Mutations in a minibinder against the polymeric immunoglobulin receptor

The target is the polymeric immunoglobulin receptor from Passerellidae, possibly a single domain of it.

Target sequence: VDWWLFPFHFSSPVFGPREVHGVKGGSVTVKCFYPPTPMNKHDRKYWCRQKGSSCLTVVSSTFVAAAYQGRVTLTDHPQENHFLVNISALEMSDAGTFQCGVGINGRGLSFRVTLSVAEGNYNPGAPSNTIFLLFYQY

Starting binder sequence: SLEEKLKKMKQYQKNLMEMQQMMQEMEQKIRRKKENGGGDDVEEDEEQLREMQRFFRQYEQQYRRFLRSL

This is the structural model for those sequences.
């Protein structure tokens, strides 16, 4: 049975990481899976930044926002049912709420991702949320 | 071809494993938030985890159907 005959049975349209943690000056890669339908394999993929009720495109299949030129990429892998977003040279201002999705921003198939950026050097001995936990515990 | 079927099978397995790992990390995060007095967004995190689990089950069902078609 072809999957695209049952479109409403995919209640979550995109599967991605809820939280992504990076370090200033470093990079992160976000992997977002989408349902393996012919439409989704060919449709626009995007990464947008949530601003109130709007989600402003950072990068898509054919577009890169001026503020991110040279440090963000989106690479689609339709045979693997996912696309990758790489954000390098991370700045503290890159932290925020984003969506990865297929189709039109804020509509269609999307998943909300929180990106955090730490100022310190990489610390391999600490949990990924150590900085937040220390502040949060008080 | 057989080679293409094996490649697709391994891709399904890899995807399911990665999704499972992401869900496990989310579960641990929610648990830590509840242990630390609960955040105001714990319910939102739990709903998002349920969406992840729903996607995973549907994707796993596709894998099982693929296996039966071999």
């Amino acid at each position: 049975v072809d999957w695209w005959l049952f479109p409403f049975h995919f209640s979550s349209p995109v599967f991605g990481p809820r939280e992504v943690h990076g370090v200033k000056g470093g990079s992160v890669t976000v992997k977002c899976f989408y349902p393996p339908t012919p439409m989704n394999k060919h449709d626009r993929k995007y990464w947008c930044r949530q601003k109130g009720s709007s989600c402003l495109t950072v990068v898509s299949s054919t577009f890169v926002a001026a503020a991110y030129q040279g440090r963000v990429t989106l690479t689609d892998h339709p045979q693997e049912n996912h696309f990758l977003v790489n954000i390098s040279a991370l700045e503290m201002s890159d932290a925020g709420t984003f969506q990865c999705g297929v189709g039109i921003n804020g509509r269609g198939l999307s998943f909300r991702v929180t990106l955090s950026v730490a100022e310190g050097n990489y610390n391999p001995g600490a949990p990924s949320n150590t900085i937040f936990l220390l502040f949060y515990q008080y | 071809s057989l080679e293409e079927k094996l490649k697709k099978m391994k891709q399904y397995q890899k995807n399911l494993m990665e999704m499972q790992q992401m869900m496990q990390e989310m579960e641990q995060k929610i648990r830590r938030k509840k242990e630390n007095g609960g955040g105001d967004d714990v319910e939102e995190d739990e709903e998002q985890l349920r969406e992840m689990q729903r996607f995973f089950r549907q994707y796993e069902q596709q894998y099982r159907r693929f296996l039966r078609s071999l």

All structures and binding effects described here are computed predictions, and none is an experimental measurement.

1. Glu18Gln, in binder helix 1, is predicted to impair binding severely relative to the starting design, the first reference. Glu18 forms a salt bridge with target Lys31 and rests against target Phe33. Glutamine has a similar shape but no charge, and the mutant cannot be docked with confidence, suggesting that the ion pair matters.

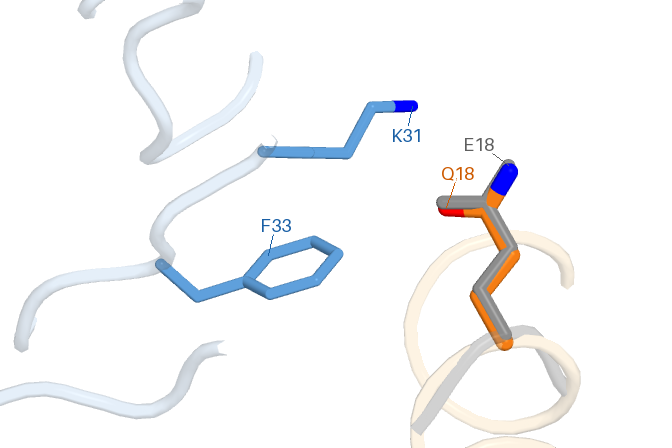
Glu18Gln overlaid on the reference pose near target Lys31 and Phe33, with the old side chain gray, the new one orange and target residues blue. Each close-up shows one of several predicted models, with close polar atoms joined by dashes; the description keeps to bonds found in a majority of the models.

2. Met52Gln, in helix 2, outperforms the reference in silico and replaces it. Glutamine keeps methionine's contacts with target Phe15 and Phe111 and adds a hydrogen bond to the backbone of target Gly16, a plausible source of the gain. Elsewhere, binder Lys33 gains a salt bridge with target Glu19, while binder Gln48 loses its hydrogen bond to target Arg18.

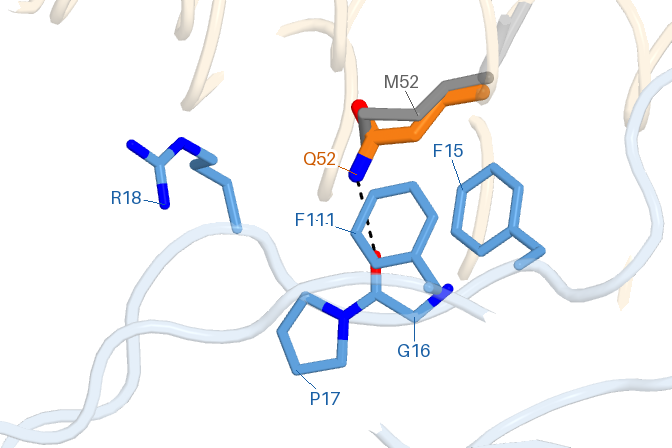
Met52Gln with target Phe15, Gly16, Pro17, Arg18 and Phe111.

3. Glu25Gln leaves predicted binding essentially unchanged and is not retained. Neither side chain at this helix 1 position makes lasting contact with the target, which probably explains why the charge is dispensable.

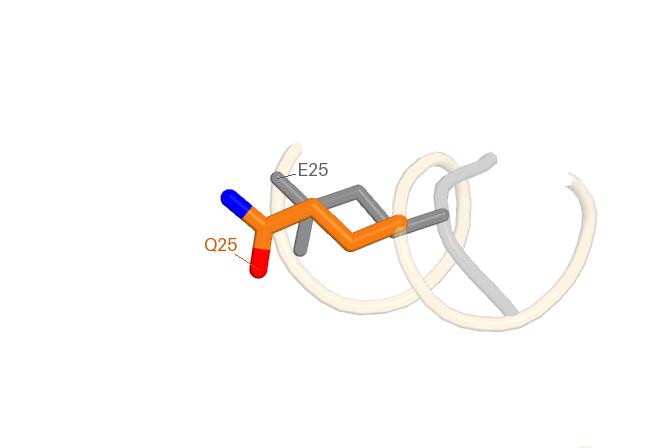
Glu25Gln, with no target residue near enough to draw.

4. The Met19Ile mutant is expected to be a much weaker binder than the reference. Met19, in helix 1, lies against target Phe15 and Phe33, whereas the mutant has no reliable bound arrangement. Isoleucine is also hydrophobic, but its shorter, branched side chain may fit these rings less well than flexible methionine.

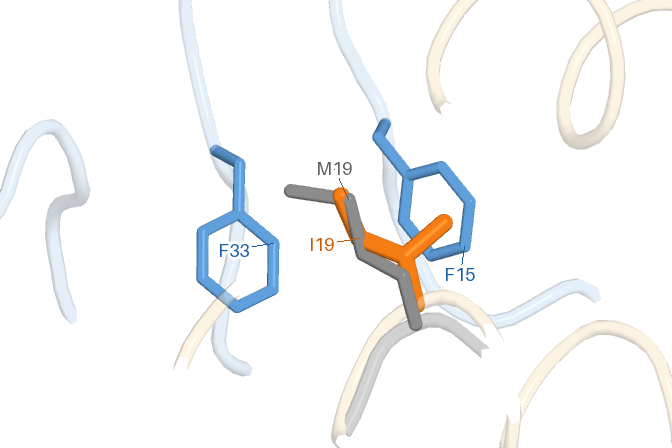
Met19Ile overlaid on the reference pose, with target Phe15 and Phe33.

5. Gln11Lys, in helix 1, is computed to be strongly unfavorable. Lysine touches target Glu80 as glutamine does, but forms no salt bridge with it. Binder Met22 loses contact with target Pro17, though so small a change hardly explains the size of the penalty.

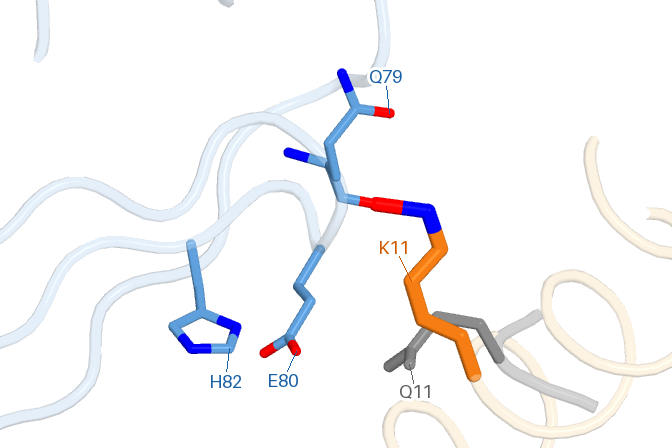
Gln11Lys with target Gln79, Glu80 and His82.

6. With Tyr12Leu, the binder underperforms badly in silico. Tyr12, in helix 1, only grazes target Pro36, yet the mutant yields no trustworthy complex. That faint contact does not account for the result; the aromatic ring may instead help hold the binder's helices in position.

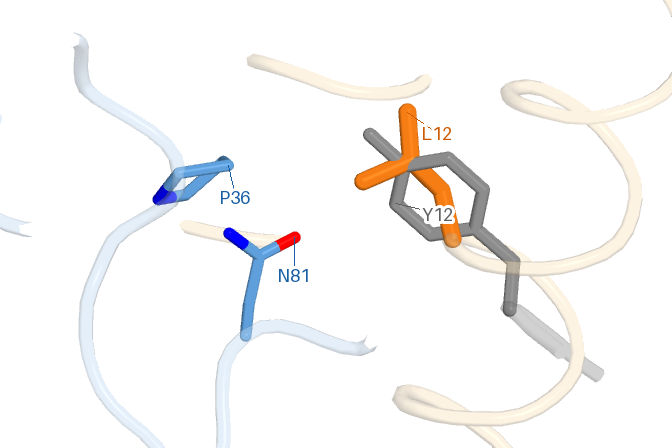
Tyr12Leu with target Pro36 and Asn81.

7. Glu44Tyr, in helix 2, is predicted to impair binding greatly. Glu44 lies against target Arg18 and forms salt bridges with it and with target Arg112. The mutant's placement is uncertain, perhaps because a bulky, neutral ring suits this positively charged patch poorly.

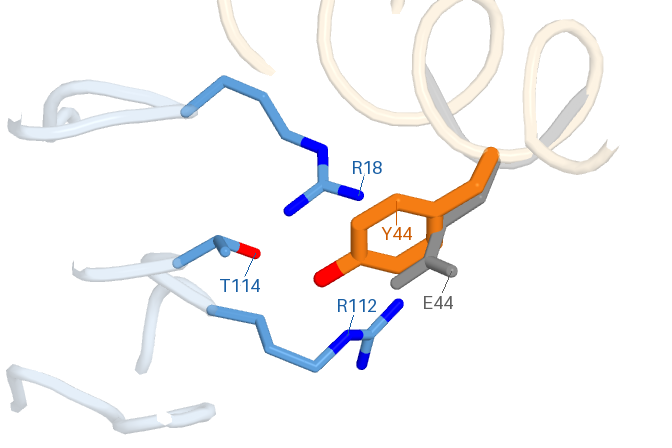
Glu44Tyr overlaid on the reference pose, with target Arg18, Arg112 and Thr114.

8. Gln11Arg is expected to give a weaker binder. Arginine keeps the contact with target Glu80, and also touches target Gln79 and hydrogen bonds to its backbone. These additions do not explain a loss, but together with the lysine mutant, the result suggests that a long, positive side chain is unwelcome here.

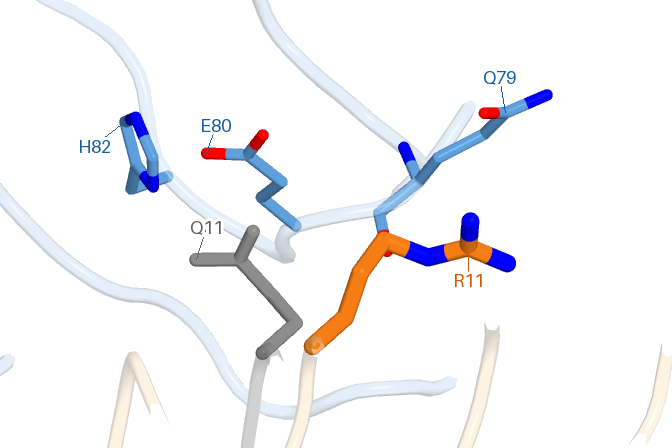
Gln11Arg with target Gln79, Glu80 and His82.

9. Gln11Asn performs about as well as the reference in silico, and Gln11 stays. Asparagine retains the contact with target Glu80 and, like arginine, hydrogen bonds to the target Gln79 backbone. Neutral amides thus appear tolerated, while the extra bond brings no evident benefit.

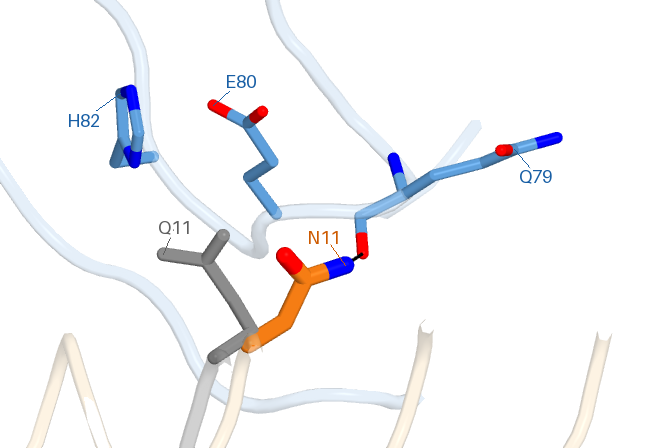
Gln11Asn with target Gln79, Glu80 and His82.

10. Gln58Gly, in helix 2, is computed to be neutral and is not adopted. Gln58 hydrogen bonds to target Ser11, while glycine makes no persistent contact. The bond may be worth little because water can readily satisfy the same polar groups.

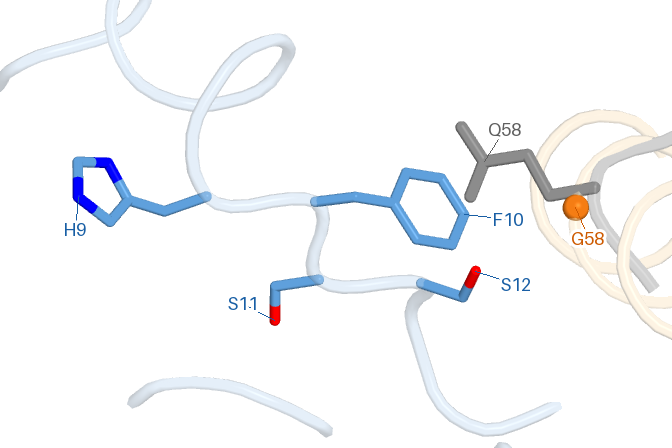
Gln58Gly with target His9, Phe10, Ser11 and Ser12.

11. Gln62Leu is predicted to improve binding, and this mutant becomes the reference. Near the end of helix 2, glutamine contacts target Pro36; leucine meets both Pro36 and target Phe8. Binder Phe55 and Tyr59 also gain contact with target Phe10. A nonpolar side chain probably helps gather this aromatic target loop against the helix.

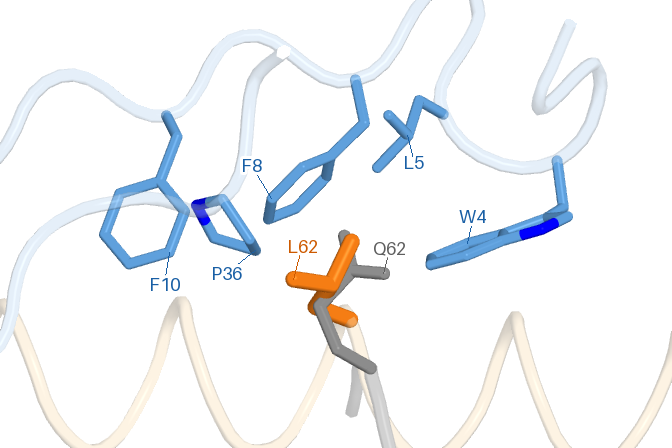
Gln62Leu with target Trp4, Leu5, Phe8, Phe10 and Pro36.

12. Gln24Ala, in helix 1, has no appreciable computed effect and is not kept. Neither residue engages the target steadily, consistent with a position outside the interface. A new contact between binder Met22 and target Gly16 brings no apparent advantage.

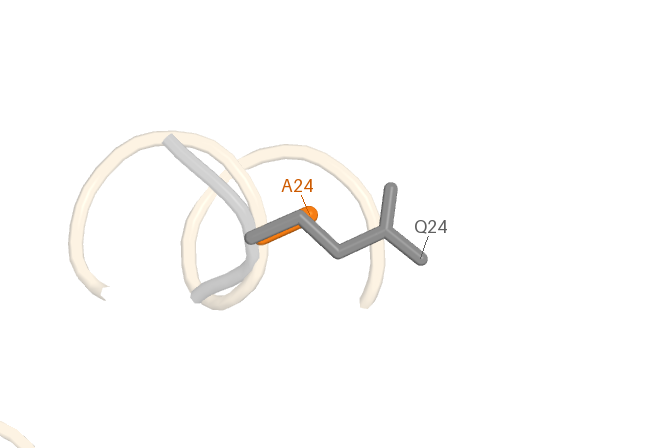
Gln24Ala, with no target residue within drawing range.

13. Gln58Gly, now in the Leu62 background, again matches the reference in silico and is set aside. Here Gln58 touches target Phe10 and hydrogen bonds to the side chain and backbone of target Ser11. Glycine instead makes a backbone hydrogen bond to target Trp4, while binder Phe55 and Tyr59 lose contact with Phe10. The target loop seems able to rearrange at little cost.

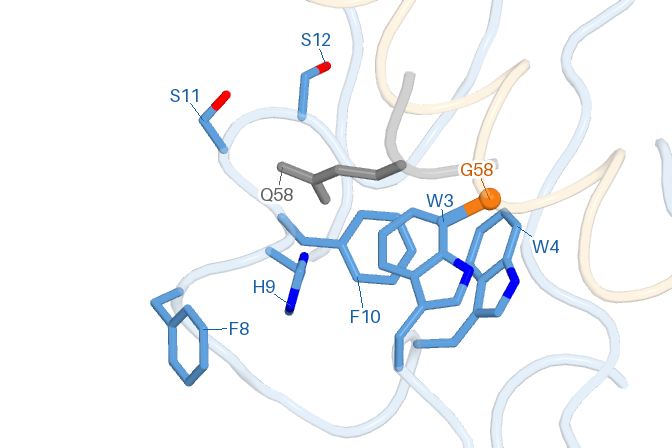
Gln58Gly with target Trp3, Trp4, Phe8, His9, Phe10, Ser11 and Ser12.

14. Glu18Ile is expected to make a far weaker binder. Isoleucine cannot replace the salt bridge to target Lys31, and no dependable binding mode emerges. Since polar and hydrophobic replacements both fare poorly, the negative charge is the likely requirement.

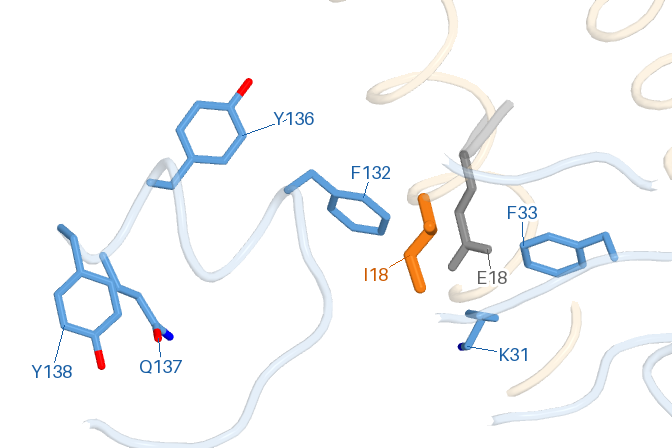
Glu18Ile with target Lys31, Phe33, Phe132, Tyr136, Gln137 and Tyr138.

15. Glu44Leu underperforms the reference in silico. The salt bridges to target Arg18 and Arg112 disappear, and leucine only brushes Arg112. Binder Gln48 regains its hydrogen bond to Arg18, while binder Gln58 loses one to target Ser11. As with tyrosine, removing the charge is a likely cost, though leucine's smaller size may make it less disruptive.

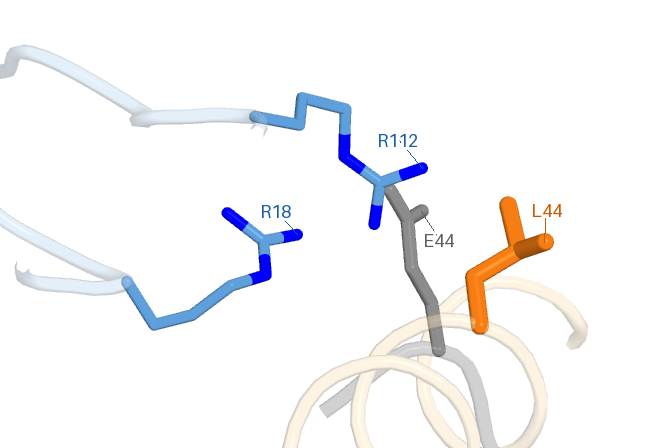
Glu44Leu with target Arg18 and Arg112.

16. Met26Ser, in helix 1, is computed to be highly favorable and gives a new reference. Methionine simply lies against target Arg18, whereas serine keeps contact and adds a hydrogen bond. Binder Ile30 now reaches Arg18, and binder Gln48 gains packing and a side-chain hydrogen bond with target Arg112, although binder Glu44 loses its pairing with Arg18. The small hydroxyl side chain may give Arg18 both room and a polar partner.

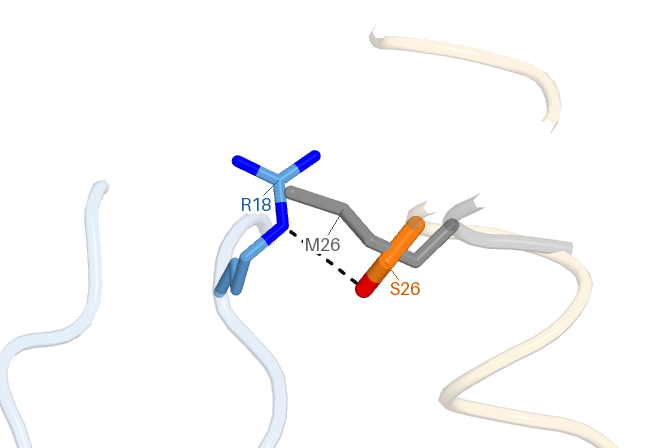
Met26Ser with target Arg18.

17. Glu51Gly, in helix 2, is predicted to impair binding and is not carried forward. Glu51 makes only marginal contact with target Phe111, and glycine has no stable contact. Binder Ser26 loses its hold on target Arg18 and binder Lys29 its hydrogen bond to target His21, while binder Glu44 regains salt bridges to target Arg18 and Arg112. Glycine may loosen the helix and so disturb the interface indirectly.

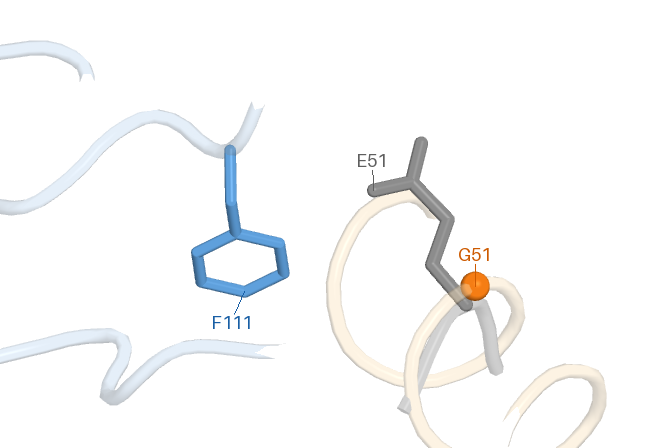
Glu51Gly with target Phe111.

The best design, Met26Ser/Met52Gln/Gln62Leu, is expected to be a much stronger binder than the starting design, and its interface is modelled with confidence.

Final binder sequence: SLEEKLKKMKQYQKNLMEMQQMMQESEQKIRRKKENGGGDDVEEDEEQLREQQRFFRQYEQLYRRFLRSL

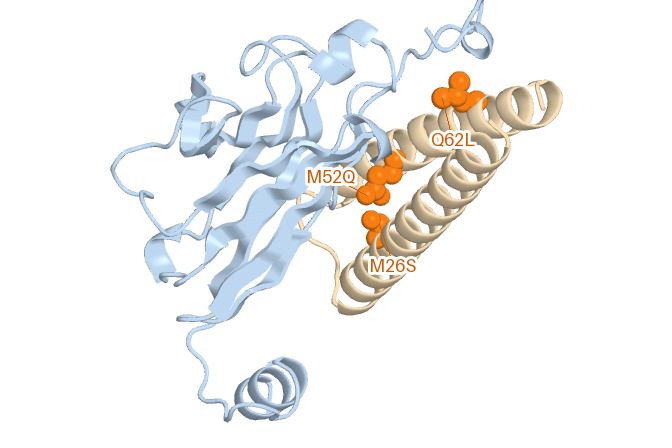
The final complex, with the target pale blue, the binder pale orange and side chains that differ from the start as orange spheres.

The predictions favor a nonpolar center over target Phe15 and Phe33. Binder Met19 covers both and is preferred to isoleucine. Binder Met22, Met23 and Phe55 also lie on this surface, with Phe55 spanning much of the surrounding loops, although none of them is varied here. Further along, leucine at binder position 62 suits target Phe8 and Pro36.

Around this center, the favored side chains are polar and matched to particular partners: glutamate at binder position 18 for target Lys31, glutamine at 52 for the target Gly16 backbone, and serine at 26 for target Arg18, which binder Asp45 and Gln48 also engage. Glutamate is preferred at 44, near the target arginines, although it has no steady contact in the final model. Position 11 accepts a neutral amide, and positions 24, 25 and 58 tolerate the substitutions tried.

The predictions disfavor removing the charge at binder position 18, placing hydrophobic residues at 44, and introducing lysine or arginine at 11. They also argue against Tyr12Leu and Glu51Gly, which show that a residue scarcely touching the target can still matter to the modelled complex.